Designing a minibinder against xanthine phosphoribosyltransferase

This site on xanthine phosphoribosyltransferase combines a helix, neighbouring strands and loops, with nonpolar side chains set among acidic and basic ones. A binder must fit that uneven surface while compensating any polar groups it cuts off from water.

Target sequence: MPLNFSYNDIHKTVADSAQIILASDFQPDYLLAIGGGGFIPARMLRTFINRPIISVSITRYDNEKGLGEASSELTTLQWLDKQQDLTNKNILVVDEIDDERTTLDYCLNRLIQDFPHTNFASFVVHNKEKDKKGTLPEKLRHFFVGKTIPDEWVNYAWDTENIESL

The starting binder has 63 residues, with two helices joined by a loop: SREEEAERLFRSFLPTMEILERLYEKAKKGEGGLSEEEIREQMKNARKRFEKRMKEVLEKEDQ

Here is the predicted structure of the unmutated complex.
Amino acid sequence: MPLNFSYNDIHKTVADSAQIILASDFQPDYLLAIGGGGFIPARMLRTFINRPIISVSITRYDNEKGLGEASSELTTLQWLDKQQDLTNKNILVVDEIDDERTTLDYCLNRLIQDFPHTNFASFVVHNKEKDKKGTLPEKLRHFFVGKTIPDEWVNYAWDTENIESL
Amino acid sequence: SREEEAERLFRSFLPTMEILERLYEKAKKGEGGLSEEEIREQMKNARKRFEKRMKEVLEKEDQ
């Protein structure tokens, strides 16, 4: 049975999560949105944590077929400049959902590789309660979760084509 | 020192528990973005993390 979340549902979960993050020993200098699903949660989070938002974008391609078809392999569309000086900065990496953890695995490991003197944590609005294909890196300072939810299909308000249902 | 590390652990743990308690009271009123059960689980996890870290601090300095 699918799970449905309104904009208000997400905003409230993000607001409560922000209070938890602000009370923690990890105070973000930047919010890093994983596009596209991370954009709206990061923008909501900025209301409470009031730090600049930066972003990266990744996609899946099927071994260079060149048509943008879904595949098991992740690649980048847009990334941070490796020469940017992020020494000792705290970066909170934001996505909307941890499904199989493959996106977080790819992004967090590459960020830590590219910026070894930067502190990373992550926030997801939802974590699916299921076995994960990906792993979180050991150097990750925190993994903040809004809600852990059943392994079911999730409908977010920003994905609906039926605008009258909002 | 061991005392300084322990103090740092308390400085994050106590505010975290205070926030979780306030969120719990809000959830009891049917407000907020987390349920009572979810907040209870986060309290449990925060305590487990604190206990693990404190144990590591105390054992690390036995030498």
């Amino acid at each position: 049975m699918p799970l449905n979340f309104s904009y208000n549902d997400i905003h409230k979960t993000v607001a409560d999560s922000a209070q938890i993050i602000l009370a923690s020993d990890f105070q973000p200098d930047y919010l890093l949105a994983i596009g596209g699903g991370g954009f709206i949660p990061a923008r909501m989070l900025r209301t409470f944590i009031n730090r600049p938002i930066i972003s990266v974008s990744i996609t899946r391609y099927d071994n260079e077929k060149g048509l943008g078809e879904a595949s098991s392999e992740l690649t980048t569309l847009q990334w941070l400049d490796k020469q940017q000086d992020l020494t000792n900065k705290n970066i909170l990496v934001v996505d909307e959902i941890d499904d199989e953890r493959t996106t977080l695995d790819y992004c967090l490991n590459r960020l830590i590789q590219d910026f070894p003197h930067t502190n990373f944590a992550s926030f997801v609005v939802h974590n699916k309660e299921k076995d994960k294909k990906g792993t979180l890196p050991e150097k990750l300072r925190h993994f903040f979760v809004g809600k852990t939810i059943p392994d079911e299909w999730v409908n977010y308000a920003w994905d609906t084509e039926n605008i009258e249902s909002l | 020192s061991r005392e300084e590390e322990a103090e740092r652990l308390f400085r994050s743990f106590l505010p975290t528990m205070e926030i979780l308690e306030r969120l719990y009271e809000k959830a009891k009123k049917g407000e907020g973005g987390l349920s009572e059960e979810e907040i209870r689980e986060q309290m449990k996890n925060a305590r487990k993390r604190f206990e693990k870290r404190m144990k590591e601090v105390l054992e690390k300095e036995d030498q």

All structures and binding effects described here are predictions, and none has been measured. Each trial mutates the template, meaning the best design so far, and is compared with it.

1. Thr16, in binder helix 1, only grazes target Ala23 and Ser24. What does Thr16 to Val do? Result: The mutation is predicted to be tolerated, with no clear gain, so the template keeps Thr16. Valine rests against both target residues, but exchanging a hydroxyl for a methyl apparently brings little net benefit.

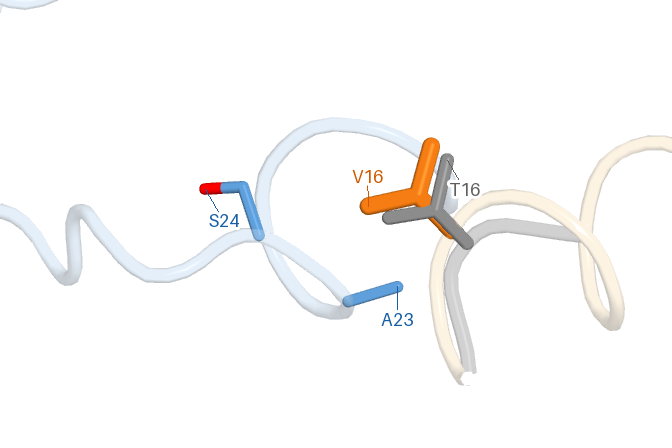
Thr16 to Val, with the old side chain in gray, the new one in orange, and target Ala23 and Ser24 in blue. Each close-up shows one of several predicted models, with close polar atoms joined by dashes; the text follows the consensus of the predictions, so the two can differ.

2. Binder Ser12 in helix 1 lies against target Asp25, and binder Glu38 in helix 2 against target Lys147. What follows from Ser12 to Ala with Glu38 to Lys? Result: The modelled interface deteriorates sharply, and both are dropped. No reliable binding arrangement emerges. Repulsion between the new lysine and target Lys147 is plausible, though neither mutation is tested alone.

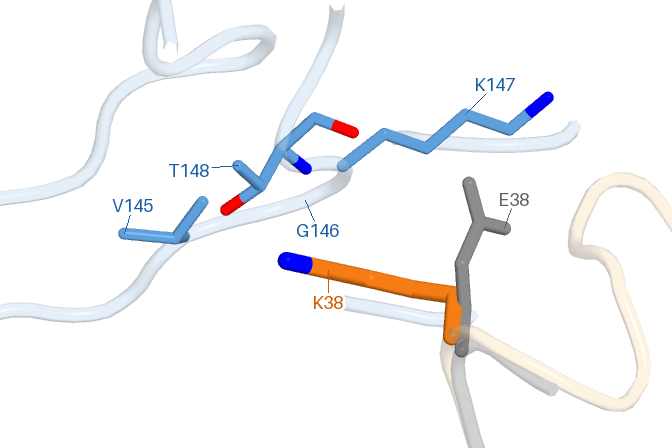
Glu38 to Lys, overlaid on the earlier design's pose, with target Val145, Gly146, Lys147 and Thr148.

3. How does Glu38 to Asp, which shortens the acid touching target Lys147, fare? Result: The modelled interface improves, and Asp38 enters the template. It forms a salt bridge with target Lys147, while binder Gln42 gains a hydrogen bond to the backbone of target Gly146. The shorter side chain probably positions its charge better.

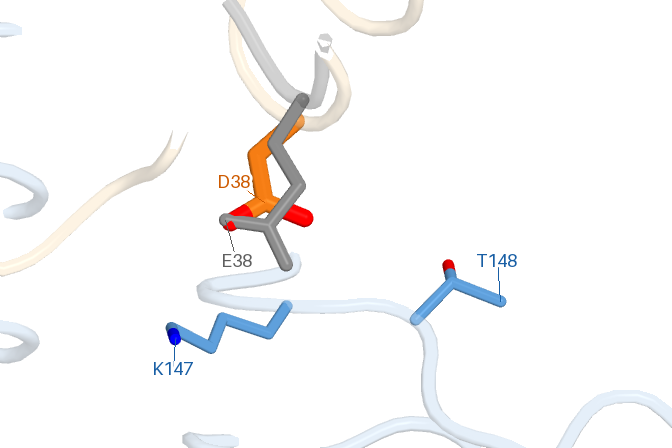
Glu38 to Asp beside target Lys147 and Thr148.

4. Binder Glu41, in helix 2, has no consistent target contact. What happens when Glu41 to Arg reverses its charge? Result: This is predicted to be advantageous and is carried forward. Arg41 forms a salt bridge with target Glu129 and lies against target Thr148, whose backbone gains a hydrogen bond from binder Asp38. Arginine's reach and positive charge likely recruit an acid that glutamate could not use.

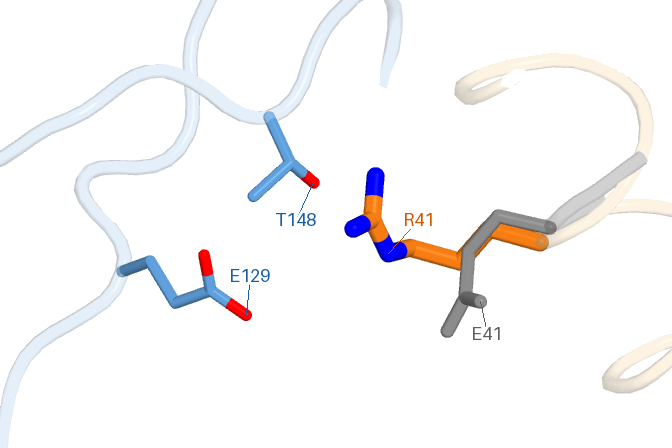
Glu41 to Arg with target Glu129 and Thr148.

5. Binder Leu20 in helix 1 touches target Ile20, and the backbone of binder loop residue Gly33 hydrogen-bonds to target Thr13 and Asp16. What comes of Leu20 to Val with Gly33 to Asn? Result: The pair is predicted to be severely damaging and is discarded. The binder can no longer be placed with confidence. Shorter nonpolar reach or the loss of glycine's backbone freedom could be responsible.

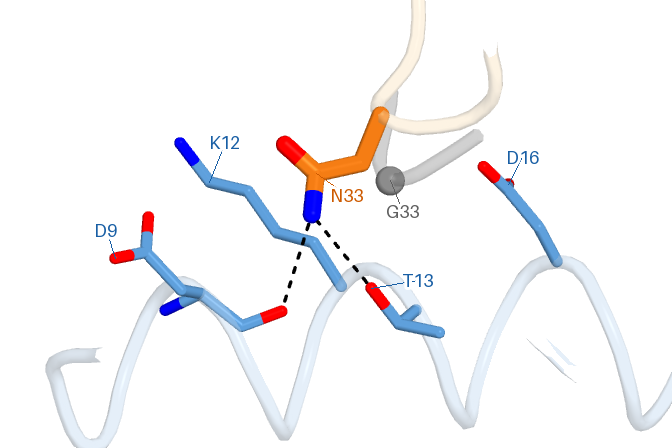
Gly33 to Asn near target Asp9, Lys12, Thr13 and Asp16.

6. Binder Glu4, early in helix 1, makes no lasting target contact. Does Glu4 to Ala matter? Result: The modelled interface is essentially unchanged, and the template stays. Alanine makes no contact either, consistent with a position outside the interface.

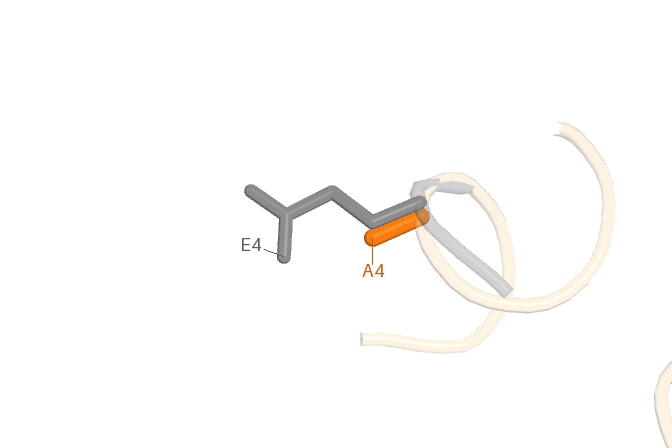
Glu4 to Ala, with no target residue close enough to draw.

7. Binder Leu34, in the loop, touches target Asp16 and Gly146 and bonds to that aspartate through its own backbone. Binder Gln42, in helix 2, hydrogen-bonds to the backbone of target Val145 and Gly146. What do Leu34 to Trp and Gln42 to Phe do together? Result: The modelled interface deteriorates greatly, and neither is kept. No dependable pose is found. The rings may be too bulky, and phenylalanine cannot supply glutamine's hydrogen bonds.

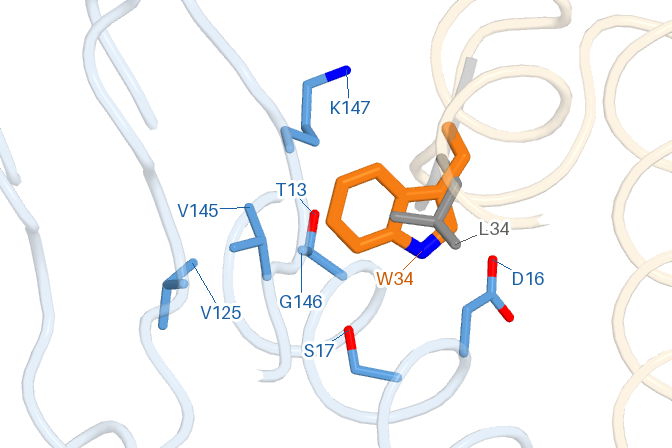
Leu34 to Trp, overlaid on the earlier design's pose, with target residues including Asp16, Ser17, Val145 and Gly146.

8. Binder Arg49, in helix 2, forms a salt bridge with target Asp25 and hydrogen bonds with target His142 and the backbone of target Arg141. What if Arg49 to Ala accompanies Gln42 to Ser, beside the target strand? Result: The pair is predicted to be tolerated but is not adopted. Both small residues merely brush the target, and two further links go: binder Leu34's hydrogen bond to target Asp16 and binder Arg53's salt bridge to target Asp25. New contacts from binder Thr16 and Ile19 to target Ala23 may compensate.

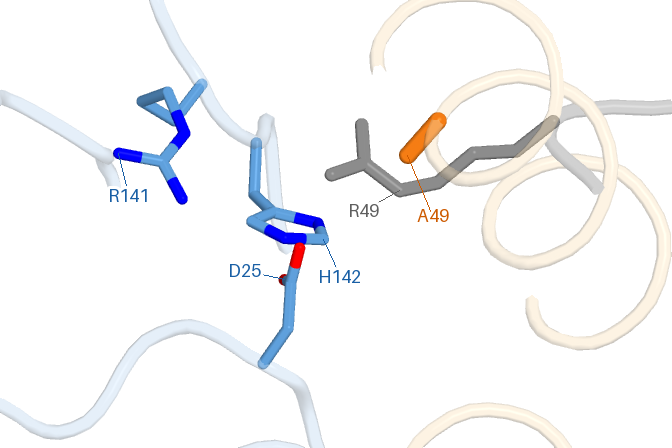
Arg49 to Ala with target Asp25, Arg141 and His142.

9. Binder Asp38 now pairs with target Lys147 and bonds to the backbone of target Thr148. What is the effect of Asp38 to Glu? Result: The reversal is predicted to be strongly damaging, so Asp38 stays. Glutamate still touches target Lys147 but makes neither polar link. Binder Arg41 loses both its target contacts, and binder Gln42 its bond to target Gly146. One extra methylene seems to unsettle a whole network.

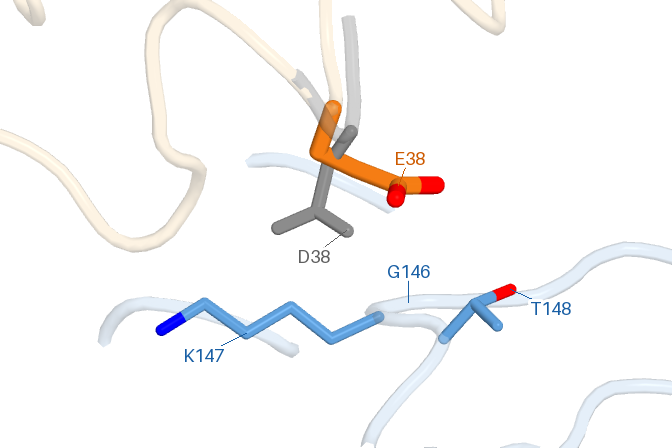
Asp38 to Glu beside target Gly146, Lys147 and Thr148.

10. Binder Ala46, in helix 2, has no regular target partner. How does Ala46 to Tyr turn out? Result: The modelled interface deteriorates, and the template is unchanged. Tyrosine finds no stable contact in this design, although binder Thr16 gains a hydrogen bond to the backbone of target Ala23. The contacts do not explain the decline.

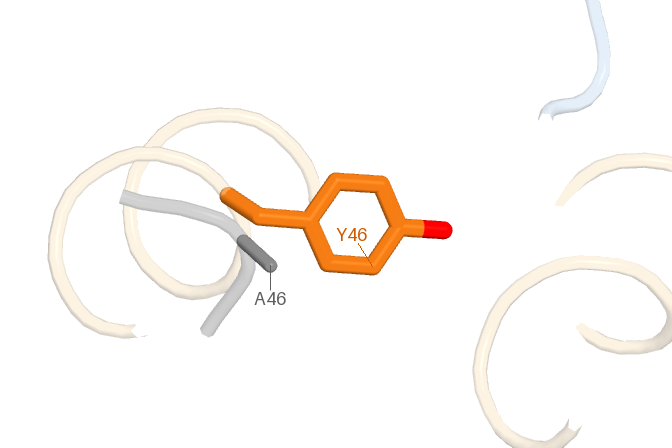
Ala46 to Tyr, with no target residue within drawing range.

11. In binder helix 1, Pro15 skims target Ala23, while binder Ile19 rests on target Gln19 and Ile20. What do Pro15 to Arg and Ile19 to Val bring? Result: Together they are predicted to be advantageous, and both join the template. Arg15 lies against target Ala23 and hydrogen-bonds to its backbone, while Val19 touches target Gln19, Ile20 and Ala23. Removing proline may also steady the helix, but the contributions cannot be separated.

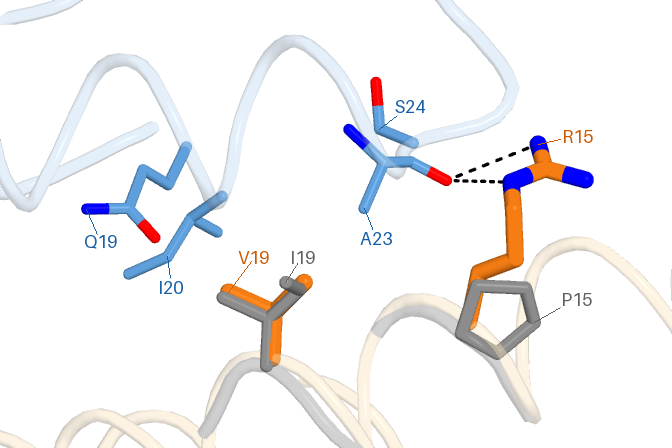
Pro15 to Arg and Ile19 to Val with target Gln19, Ile20, Ala23 and Ser24.

12. Binder Glu59, late in helix 2, does not steadily engage the target. What about Glu59 to Ala? Result: The modelled interface holds level, and Glu59 remains. Alanine also lacks a partner, which probably explains the indifference.

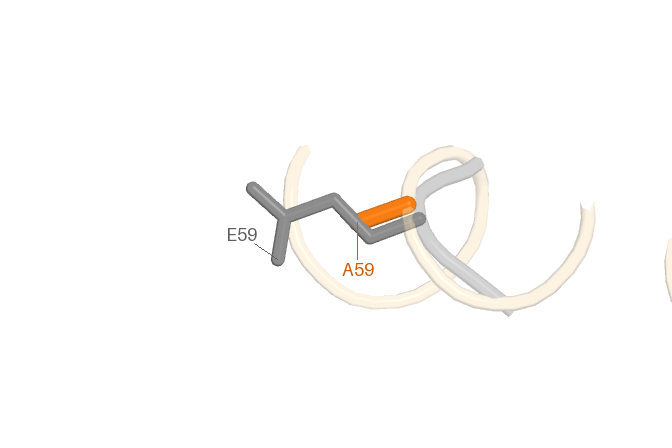
Glu59 to Ala, with no target residue near enough to show.

13. Binder Ser12 touches target Asp25, binder Leu34 meets target Asp16 and Gly146, binder Gln42 bonds to the target strand, and binder Ala46 has no partner. How do Ser12 to Ala, Leu34 to Met, Gln42 to Asn and Ala46 to Tyr combine? Result: The modelled interface improves, and all four are kept. Ala12 still touches target Asp25, and Met34 adds target Ser17 and Ile20 to leucine's contacts. Asn42 touches target Ile20 and retains the bond to target Val145. Tyr46 now lies against target Ser24, His142 and Phe144 and bonds to the backbone of target Asp25. Binder Arg8 and Thr16 gain bonds to the target backbone, while binder Arg49 loses its earlier polar links. Since tyrosine alone was unfavorable, its fit probably depends on the accompanying mutations or those of trial 11.

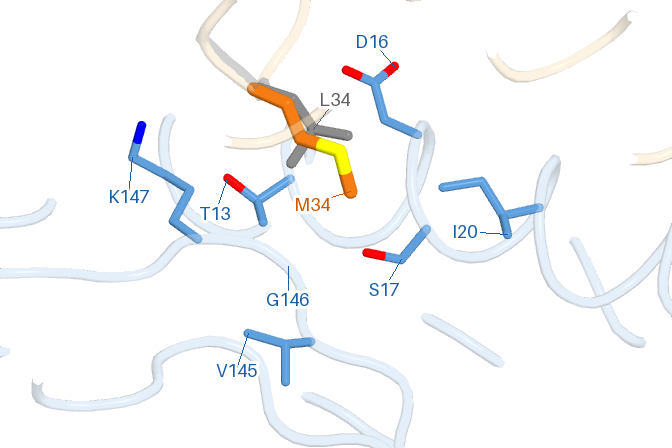
Leu34 to Met with target residues including Asp16, Ser17, Ile20 and Gly146.

14. Binder Arg15 hydrogen-bonds to the backbone of target Ala23 and Ser24. What does Arg15 to Gln change? Result: It is predicted to be tolerated, though the template retains arginine. Glutamine only grazes target Ala23, suggesting that those bonds contribute little.

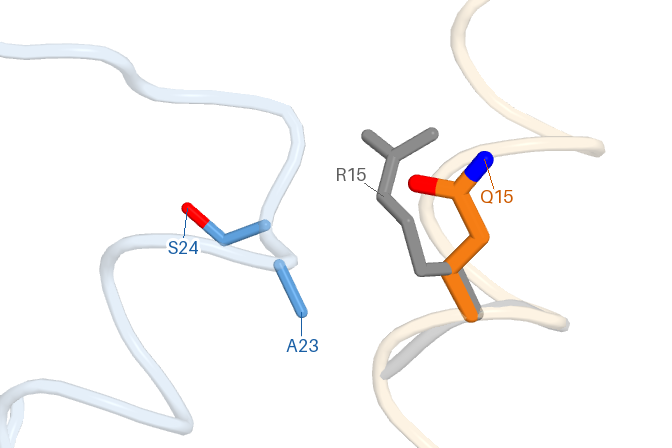
Arg15 to Gln beside target Ala23 and Ser24.

15. Binder Lys26 in helix 1 pairs with target Asp16, and binder Gly33 bonds to target Thr13 and Asp16. In helix 2, binder Tyr46 covers target Ser24, His142 and Phe144, and binder Arg53 sits near the like charge of target Arg141. What follows from Lys26 to His, Gly33 to Tyr, Tyr46 to Thr and Arg53 to Gln? Result: The set is predicted to be highly damaging and is rejected. Tyr33 reaches target Asp9, Lys12 and Thr13, and Gln53 bonds to target Asp25, but His26 and Thr46 lose steady contact. The missing salt bridge and aromatic packing may outweigh the gains, though no single mutation can be blamed.

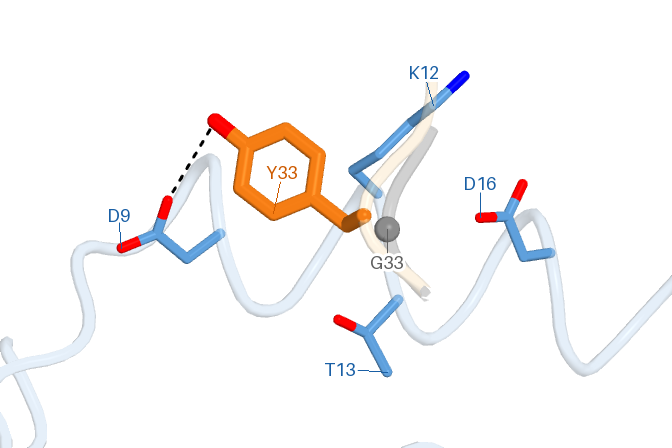
Gly33 to Tyr with target Asp9, Lys12, Thr13 and Asp16.

16. Binder Met54, in helix 2, has no persistent target contact. Does Met54 to Ile make a difference? Result: The modelled interface stays much the same, and Met54 is retained. Isoleucine likewise has no target partner and is probably an adequate nonpolar substitute.

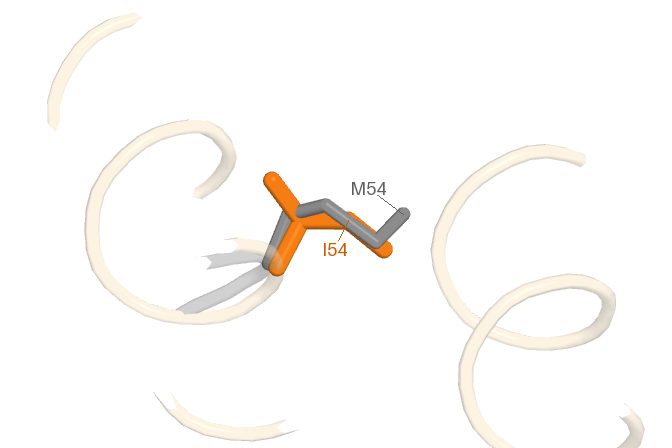
Met54 to Ile, with no target residue close enough to appear.

17. In the binder loop, Gly33 bonds to target Thr13 and Asp16, and binder Ser35 brushes target Lys147. How do Gly33 to Thr and Ser35 to Trp fare? Result: The modelled interface deteriorates markedly, and both are discarded. Thr33 touches target Lys12 and Thr13 and bonds to target Asp16, while Trp35 rests on target Lys147. However, the backbone bond to target Thr13 disappears, binder Met34 loses its bond to target Asp16 and contact with target Ser17, and binder Asp38 loses its salt bridge. The added bulk may displace the loop.

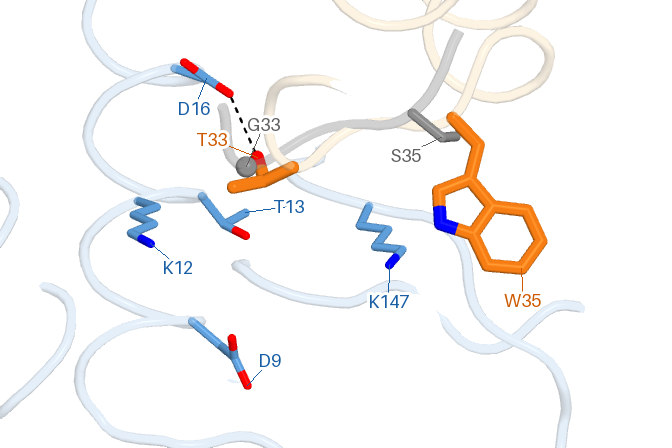
Gly33 to Thr and Ser35 to Trp with target Asp9, Lys12, Thr13, Asp16 and Lys147.

The best design comes from trial 13, with a confidently modelled interface far better than the starting one: SREEEAERLFRAFLRTMEVLERLYEKAKKGEGGMSEEDIRRNMKNYRKRFEKRMKEVLEKEDQ

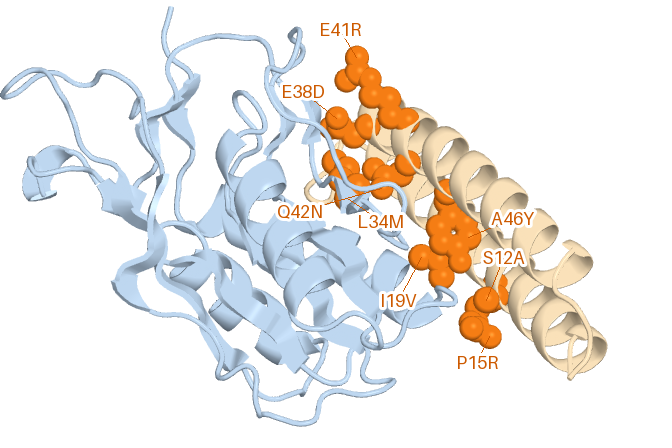
The final complex, with the target in pale blue, the binder in pale orange and side chains that differ from the start as orange spheres.

Along the target helix, the predictions favor nonpolar binder side chains around target Ile20: Val19, Leu20, Leu23 and the flexible Met34. Target Asp16 takes a positive partner, binder Lys26, and backbone hydrogen bonds from the binder loop. On the strand side, the clearest preferences are a short acid at binder position 38 for target Lys147 and arginine at binder position 41 for target Glu129. An amide at binder position 42 suits the exposed target backbone, while binder Tyr46 fits against target His142 and Phe144 only alongside other mutations.

The predictions disfavor lengthening binder Asp38, and also combinations that put lysine at position 38, replace Gly33, or place large rings at positions 34 and 42. Every Gly33 replacement comes with other mutations, so keeping it is a prudent inference. The mutations tried at binder positions 4, 54 and 59 have little effect on predicted binding.